Side-chain substitutions in a minibinder against a Microbacterium core-binding domain protein

The starting design was a 70-residue minibinder that laid its first two helices against a largely helical surface of its target, a core-binding (CB) domain-containing protein from Microbacterium. All structures and outcomes described here were computed, and none was measured.

Target sequence: MTTKQPAGQGGGGEKQQRRSRSRQPGSIQAYDTDAGKRWRFQIYVLKDPEYPEMGSRRLTRSGFTSTDEANDALQEALKQRKQNEKFGNKVPAVGTYADEWAAGLKLAASTITGYKKIIRNHIRPQLGAIRLDKLTATRIARHYRDLEDHGRNDEYGKGQPLSANSVHKVHVVLGAILDAGT

Starting design: MSDREALRVLRRMWEIGLLPGGLRVSAEVLEIMLRAESKSEIAREVERLFRRAGYPPEKAEEFRRLLMEV

In silico complex, binder last:
């Protein structure tokens, strides 16, 4: 028996209602598995951003291998929740969401410009009009194959593959889009 | 594996530097995750893919660990 007392964070010895900087419940809890200790977090998100009156649900993300990893993911999820609430009356198109996401990044200006270029050149042309909740893994796989072909011949780039850095940014942008559309 | 789960795994792979370069290989990972009937099959097929793409064996182990978390 190795059950840690995860204690549930709902009222323990911590001062409740001291989350003045961010919306809560955002707590990280440990649990045991055969592969060792893991961490998870829970936050509340709108059930349907298009119909906020339907209320909220608990989003649980788990399987993290350190508290640092869990906390990083929690901060990203809170950021995503805030963006989803900004668009809560209507599910935005992929392109609109991606532009707003990039505009909200807290990164160096040159990095943000790089993401905006990726969105303009490699996300919006084929995916931009799709609603967030309609983007599928199959569509993304097809888009990846298409980018491999067109990235070699697009504009004056002709025949050269996307750089590793550009590929990474495509994945980051699509990852953020998919988290928003779940 | 569902669309959302597959895409979550893919995103995590890129966040930790686990994917090989090239968008075609990334498409193949997605396709494997969508068509395979078990995590064991996914792990085997991705291992073959990573080996073909020139990744060191440690990368397939890292992927398997990530996959089992889902």
């Amino acid at each position: 028996m190795t059950t840690k007392q995860p204690a549930g964070q709902g009222g323990g010895g911590e001062k409740q209602q001291r989350r003045s900087r961010s919306r809560q419940p955002g707590s990280i809890q440990a649990y045991d598995t055969d592969a060792g200790k893991r961490w998870r977090f829970q936050i509340y998100v709108l059930k349907d951003p298009e119909y906020p009156e339907m209320g909220s649900r608990r989003l649980t993300r788990s399987g993290f291998t350190s508290t640092d990893e869990a906390n990083d993911a929690l901060q990203e999820a809170l950021k995503q929740r805030k963006q989803n609430e900004k668009f809560g009356n209507k599910v935005p198109a992929v392109g609109t969401y991606a532009d707003e996401w990039a505009a909200g990044l807290k990164l160096a200006a040159s990095t943000i410009t790089g993401y905006k270029k990726i969105i303009r050149n490699h996300i919006r042309p084929q995916l931009g009009a799709i609603r967030l909740d309609k983007l599928t893994a199959t569509r993304i796989a097809r888009h990846y194959r298409d980018l491999e072909d067109h990235g070699r011949n697009d504009e004056y780039g002709k025949g050269q593959p996307l750089s590793a850095n550009s590929v990474h940014k495509v994945h980051v942008v699509l990852g953020a889009i998919l988290d928003a559309g779940t | 594996m569902s669309d959302r789960e597959a895409l979550r795994v893919l995103r995590r792979m890129w966040e930790i530097g686990l994917l090989p370069g090239g968008l075609r290989v990334s498409a193949e990972v997605l396709e494997i995750m969508l068509r395979a009937e078990s995590k064991s099959e996914i792990a085997r097929e991705v291992e073959r893919l990573f080996r073909r793409a020139g990744y060191p064996p440690e990368k397939a182990e890292e992927f398997r660990r990530l996959l089992m978390e889902v």

On the binder's first helix, Asp3 hydrogen-bonded to the backbone of target Ala137, Leu7 rested on Ala137 and Leu178, Arg11 formed a salt bridge with Asp179, and Trp14 lay against His168 and His171. On its second helix, Leu23 met target Tyr144, Leu147 and Val167, while Ser26, Ala27, Leu30 and Leu34 followed the target helix from Tyr144 back to Ala137. Binder Arg24 and Glu31 made salt bridges with target Asp149 and Arg145, respectively. Each round of substitutions was made on the best design so far, called the working design, and judged against it.

The first round introduced R8Y, and the modelled interface was essentially unchanged. Although position 8 lay on the binder's first helix, neither arginine nor tyrosine kept up a contact with the target there, which probably explains the indifference. The starting design remained the working design.

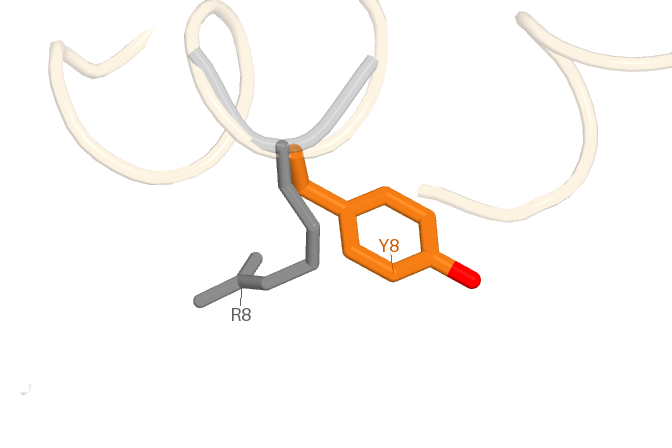
R8Y with the old binder laid onto the new pose, the old side chain in gray and the new in orange; target residues, otherwise blue, are too distant to be drawn. Here and below, any dashes link polar atoms that lie close in one sampled model; the text follows the consensus of the predictions, so the two can differ.

With E28R/L30Q/E69D, the modelled interface deteriorated sharply, and the binder could not be placed reliably. Glutamine put a polar amide where binder Leu30 had covered target Ile140 and Ala141, and Arg28 may have brought a positive charge near target Arg145. Binder Glu69 had no lasting contact to lose. The effects could not be separated, and the set was discarded.

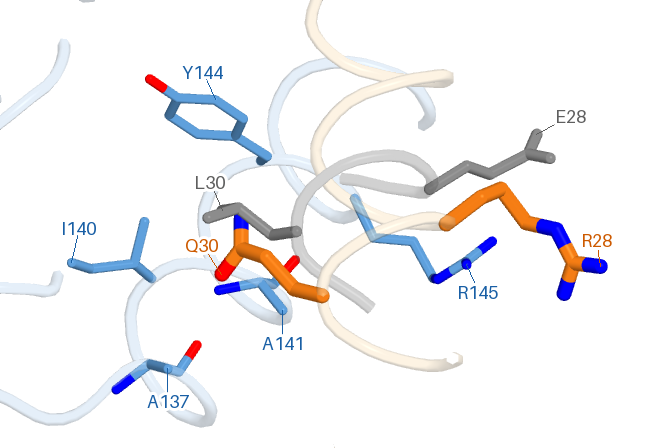
L30Q and E28R beside target Ala137, Ile140, Ala141, Tyr144 and Arg145.

E69H left the modelled interface about where it had been. Neither residue at this site on the binder's fourth helix engaged the target consistently. Elsewhere, the salt bridge from binder Arg24 to target Asp149 disappeared at no evident cost, suggesting that it contributed little. Glu69 was retained.

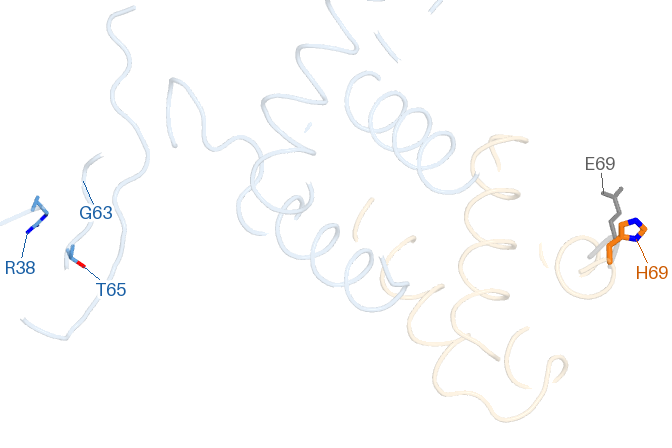
E69H with target Arg38, Gly63 and Thr65.

The next round, R12K/R24P/E31Q, caused a large deterioration and yielded no trustworthy pose. Proline, which lacks a backbone amide hydrogen, may have distorted the binder's second helix, while Gln31 lacked the charge that had paired with target Arg145. Binder Arg12 had stood clear of the interface. No one substitution could be blamed, and none was kept.

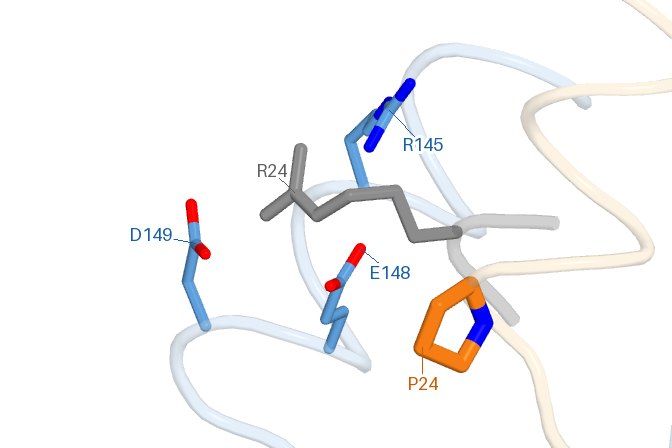
R24P near target Arg145, Glu148 and Asp149.

L23F improved the modelled interface. On the binder's second helix, phenylalanine preserved the leucine's contacts with target Tyr144, Leu147 and Val167 and its backbone hydrogen bond to Glu148, and it also reached Leu162, Val170 and His171. The backbone of neighbouring binder Arg24 gained a hydrogen bond to Glu148 as well. The larger ring appeared to fill a mostly hydrophobic pocket that leucine had only partly occupied. This variant became the working design.

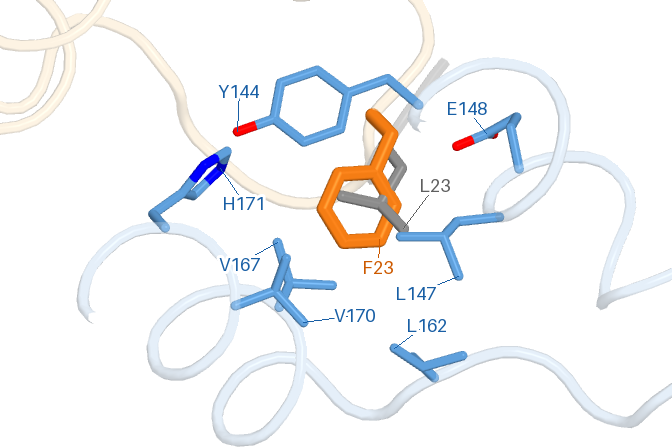
L23F among target Tyr144, Leu147, Leu162, Val167, Val170 and His171.

Under R4V/W14F/L30Y, the modelled interface deteriorated severely, leaving the binder's placement uncertain. Binder Arg4 had only grazed target Thr182, but the other sites were more engaged. Phenylalanine offered less surface than Trp14 to target His168, His171 and Val172, and tyrosine may have been too bulky for the place of Leu30 against Ile140 and Ala141. Either could have contributed, and the variant was dropped.

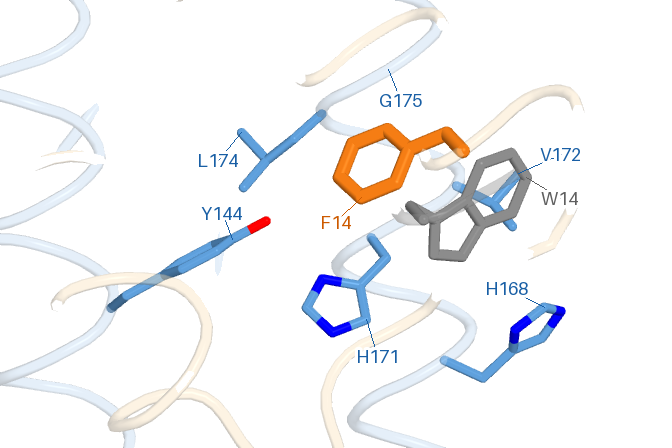
W14F with target Tyr144, His168, His171, Val172, Leu174 and Gly175.

L7M followed, and the modelled interface improved. Methionine on the binder's first helix kept the contacts with target Ile140 and Leu178, gave up Ala137 and reached Leu174. Its flexible, unbranched chain probably fitted between these nonpolar residues better than leucine did. In addition, binder Asp3 met target Leu178, Arg4 formed a salt bridge with Asp179, and Ser26 hydrogen-bonded to His171. Met7 was carried forward with Phe23.

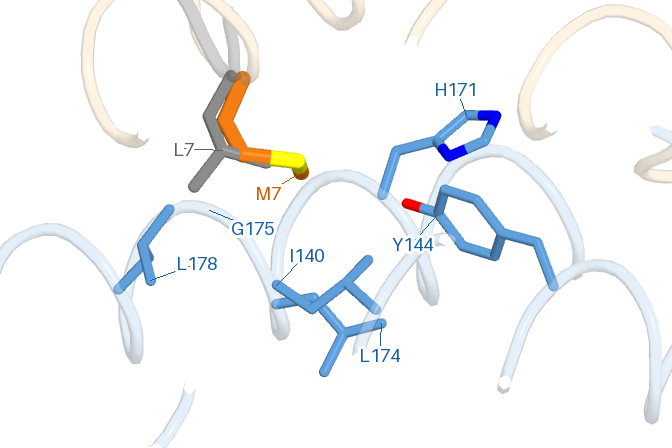
L7M, with the old binder laid onto the new pose, beside target Ile140, His171, Leu174 and Leu178.

G22S made the modelled interface deteriorate. In this binder loop, glycine had brushed target Glu148 and Val167, and serine brushed only Val167. The larger changes were remote: binder Met7 left target Leu174, Asp3 left Leu178 and Arg4 lost its salt bridge, while contacts formed with target Thr136, Thr138 and Ala141. A less flexible loop may have altered how the helices sat. The working design kept Gly22.

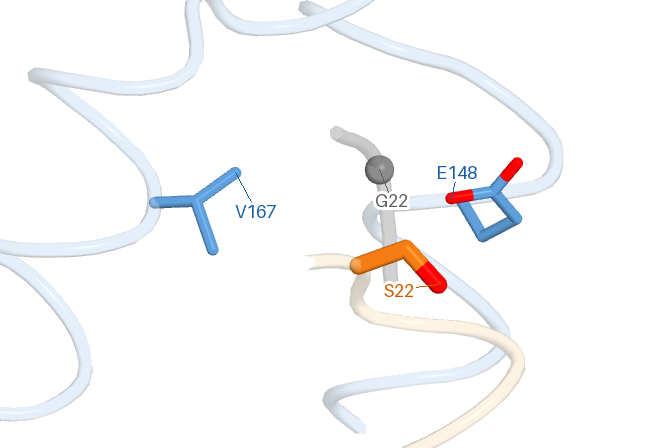
G22S near target Glu148 and Val167.

W14M also brought a deterioration. Tryptophan on the binder's first helix had spanned target His168 and His171, whereas the slimmer methionine touched only His171. Binder Met7 again lost target Leu174 and Asp3 lost Leu178, with new contacts appearing around target Thr136 to Thr138. In this setting, the broad ring seemed to help hold the helix in place, and the substitution was not adopted.

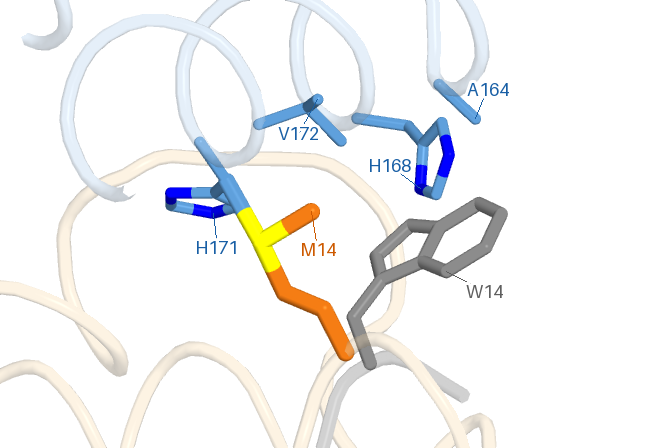
W14M with target Ala164, His168, His171 and Val172.

After L10R/F23Y/L34E, the modelled interface deteriorated greatly and no dependable pose emerged. Every substitution added polarity at a nonpolar contact: a charge where binder Leu10 had met target Tyr144, a hydroxyl in the pocket around Phe23, and another charge where Leu34 had met target Ala137. The cost of burying these groups was a plausible cause, although their shares were unknown. The working design stood.

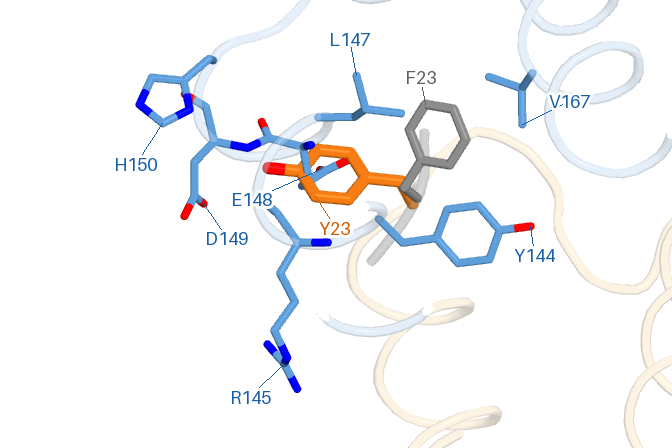
F23Y, with the variant laid onto the earlier design's pose, among target Tyr144, Leu147, Glu148 and Val167.

The combination R11D/W14M/G22S improved the modelled interface. Binder Arg11 had contacted target Gly175 and paired with Asp179. The shorter Asp11 instead hydrogen-bonded to His168 and lay against His171, with a backbone hydrogen bond to that residue too. Binder Met14 now touched both histidines, and Ser22 only skimmed target Glu148. Binder Met7 and Leu10 also gathered on His171, Met7 adding a backbone hydrogen bond, as they let go of target Leu178 and Tyr144, respectively. Binder Phe23 lost its contact with His171.

W14M and G22S had each been unfavorable alone, so the result suggested that their effects depended on context, perhaps because Asp11 reseated the first helix around the histidines, whose rings can donate hydrogen bonds to a carboxylate. However, R11D was never tested alone and could not be given sole credit. All three substitutions entered the working design.

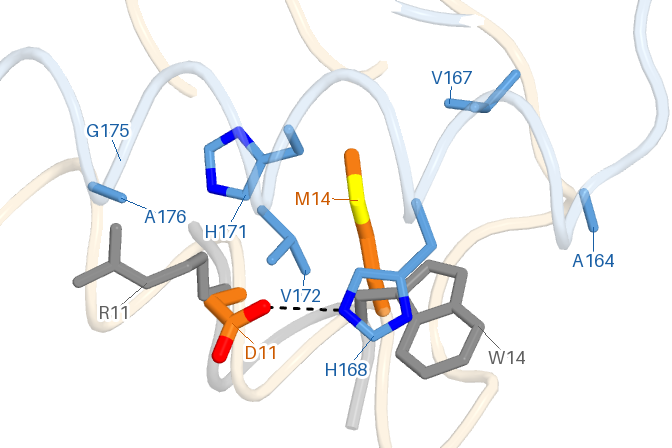
R11D and W14M beside target Val167, His168, His171, Val172 and Gly175.

L30I produced a steep deterioration, with no reliable placement of the binder. Leu30, on its second helix, had sat against target Ile140 and Ala141. Isoleucine has the same size and similar hydrophobicity but branches next to the backbone, which changes its shape and makes it less suited to a helix. The site therefore appeared to demand more than nonpolar character, and leucine stayed.

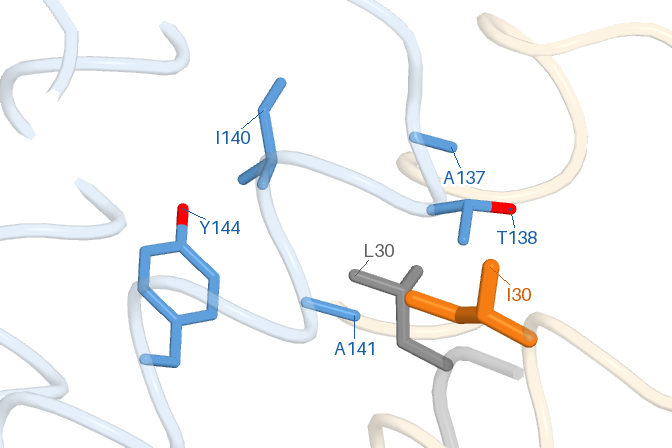
L30I with target Ala137, Thr138, Ile140, Ala141 and Tyr144.

When S22Y was tried, the modelled interface deteriorated markedly. Tyrosine, like serine, made only glancing contact with target Glu148, so the local contacts did not explain the result. Farther away, the hydrogen bonds from binder Met7 to target His171 and from Asp11 to His168 were lost, although Met7 regained Leu178 and Leu30 reached Ala137. Bulk in the loop may have disturbed the first helix indirectly. Ser22 was retained.

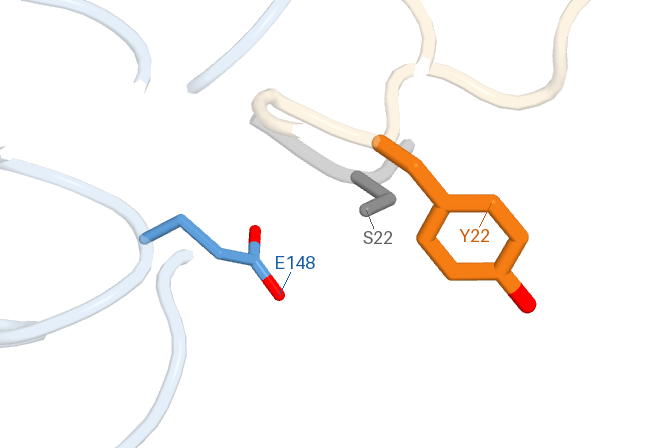
S22Y next to target Glu148.

L10Y/M14E/L34F led to a large deterioration and left the pose unresolved. Aromatic rings replaced the binder leucines that had touched target His171 and Ala137, and a carboxylate replaced the methionine lying across His168 and His171. Crowding and the burial of a charge were both possible causes, but the round could not distinguish them. The set was rejected.

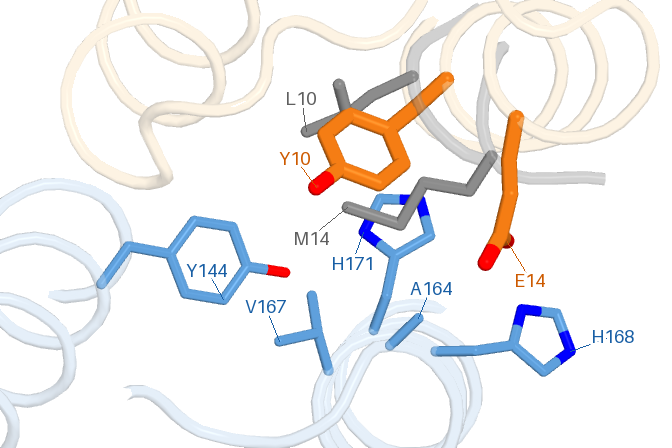
M14E and L10Y with target Tyr144, Ala164, Val167, His168 and His171.

With R4N/M14N/A27R, the modelled interface deteriorated heavily. Binder Asn4 could not sustain the salt bridge to target Asp179, though Asn14 still touched both histidines. On the second helix, Arg27 made fuller contact than alanine and paired with target Glu148, but it also came close to the like charge of Arg145. Binder Ser26 gained a hydrogen bond to His171, while Met7 and Asp11 lost theirs to His171 and His168, respectively, and Leu10 left His171. The gains apparently failed to offset the losses, and nothing was carried forward.

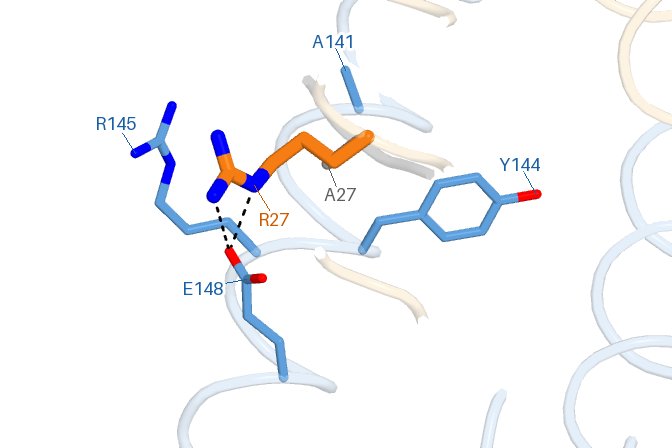
A27R among target Ala141, Tyr144, Arg145 and Glu148.

M14W/L19F/E28D likewise gave a pronounced deterioration. The restored binder Trp14 hydrogen-bonded to target His168 but did not lie against His171. Phe19, in a binder loop, found no regular partner, and Asp28 gained a salt bridge with target Arg145. Among other rearrangements, binder Asp11 exchanged its bond to His168 and its backbone bond to His171 for a different hydrogen bond to His171. Tryptophan may have competed with Asp11 for His168, although its effect was not isolated. The working design was unchanged.

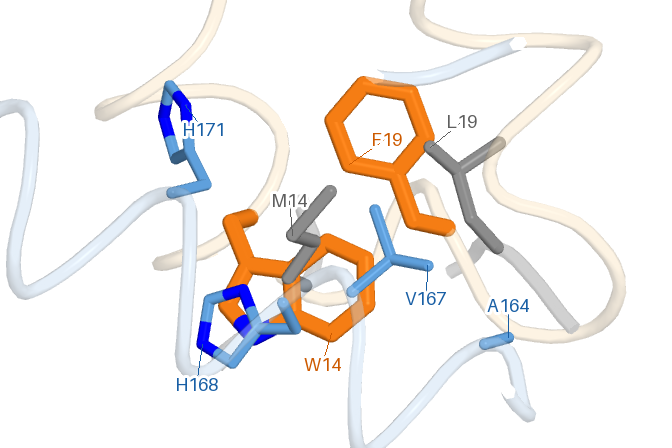
M14W and L19F with target Ala164, Val167, His168 and His171.

M7S caused the modelled interface to deteriorate. The small, polar serine gave up the methionine's contacts with target Ile140, His171 and Leu174 and hydrogen-bonded to the backbone of Ala137 instead. The pose shifted, bringing binder Asp3 onto target Thr136 and Thr138 and separating Arg4 from Asp179 and Leu10 from His171. This was consistent with Met7 anchoring the first helix, and it was kept.

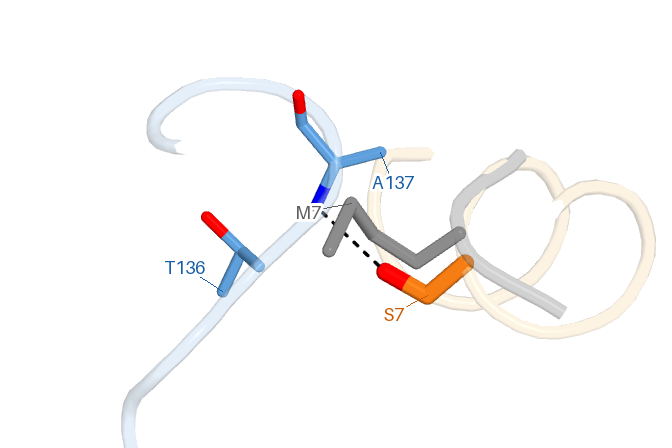
M7S, with the old binder laid onto the new pose, near target Thr136 and Ala137.

On reversion with M7L, the modelled interface deteriorated sharply. Leucine touched only target Leu178, losing Ile140, His171 and Leu174. Binder Asp11 also lost its hydrogen bond to target His168, while Arg4 gained one to Thr182. As in the earlier comparison of these residues, the branched chain seemed unable to match the reach of methionine, and the reversion was discarded.

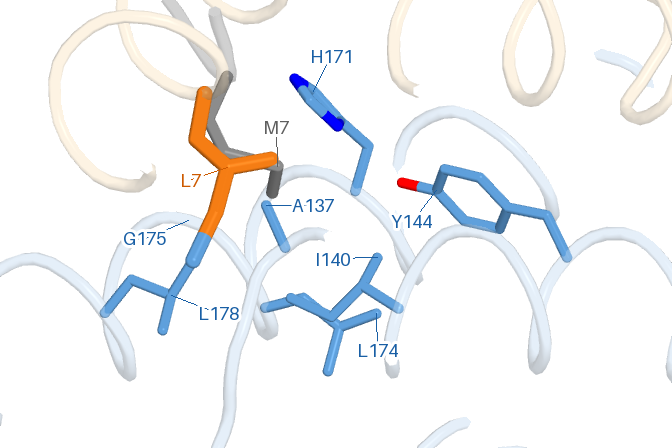
M7L among target Ile140, His171, Leu174 and Leu178.

The best design overall was therefore the one carrying L7M/R11D/W14M/G22S/L23F. Its modelled interface was greatly improved over that of the starting design and was predicted with confidence.

Final design: MSDREAMRVLDRMMEIGLLPGSFRVSAEVLEIMLRAESKSEIAREVERLFRRAGYPPEKAEEFRRLLMEV

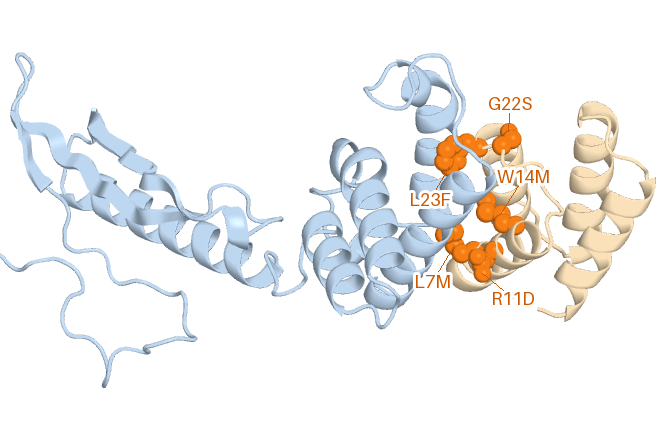
The whole final complex, with the target in pale blue, the binder in pale orange and the side chains that differ from the start as orange spheres.

Taken together, the predictions favored a binder with carefully shaped hydrophobic side chains at positions 7, 23 and 30. Position 7 preferred long, unbranched methionine against target Ile140, His171 and Leu174. Position 23 preferred phenylalanine in the pocket lined by Tyr144, Leu147, Leu162, Val167 and Val170, and position 30 preferred leucine, even to its isomer, against Ile140 and Ala141. Target His168 and His171 were best served by binder Asp11 together with Leu10 and Met14, an arrangement supported only as a combination that included Ser22. Around this core, the favored design kept salt bridges from binder Arg4 to target Asp179 and from Glu31 to Arg145, with Asp3 and Leu34 on Ala137, although none of these was tested alone.

Binder positions 8 and 69 tolerated the single substitutions tried. The predictions disfavored a short or branched residue at position 7, branching next to the backbone at position 30 and a bulky ring at loop position 22. They also disfavored combinations that put charged, polar or oversized side chains in place of the leucines at the interface and, once Asp11 was present, changes that cost it the hydrogen bond to target His168.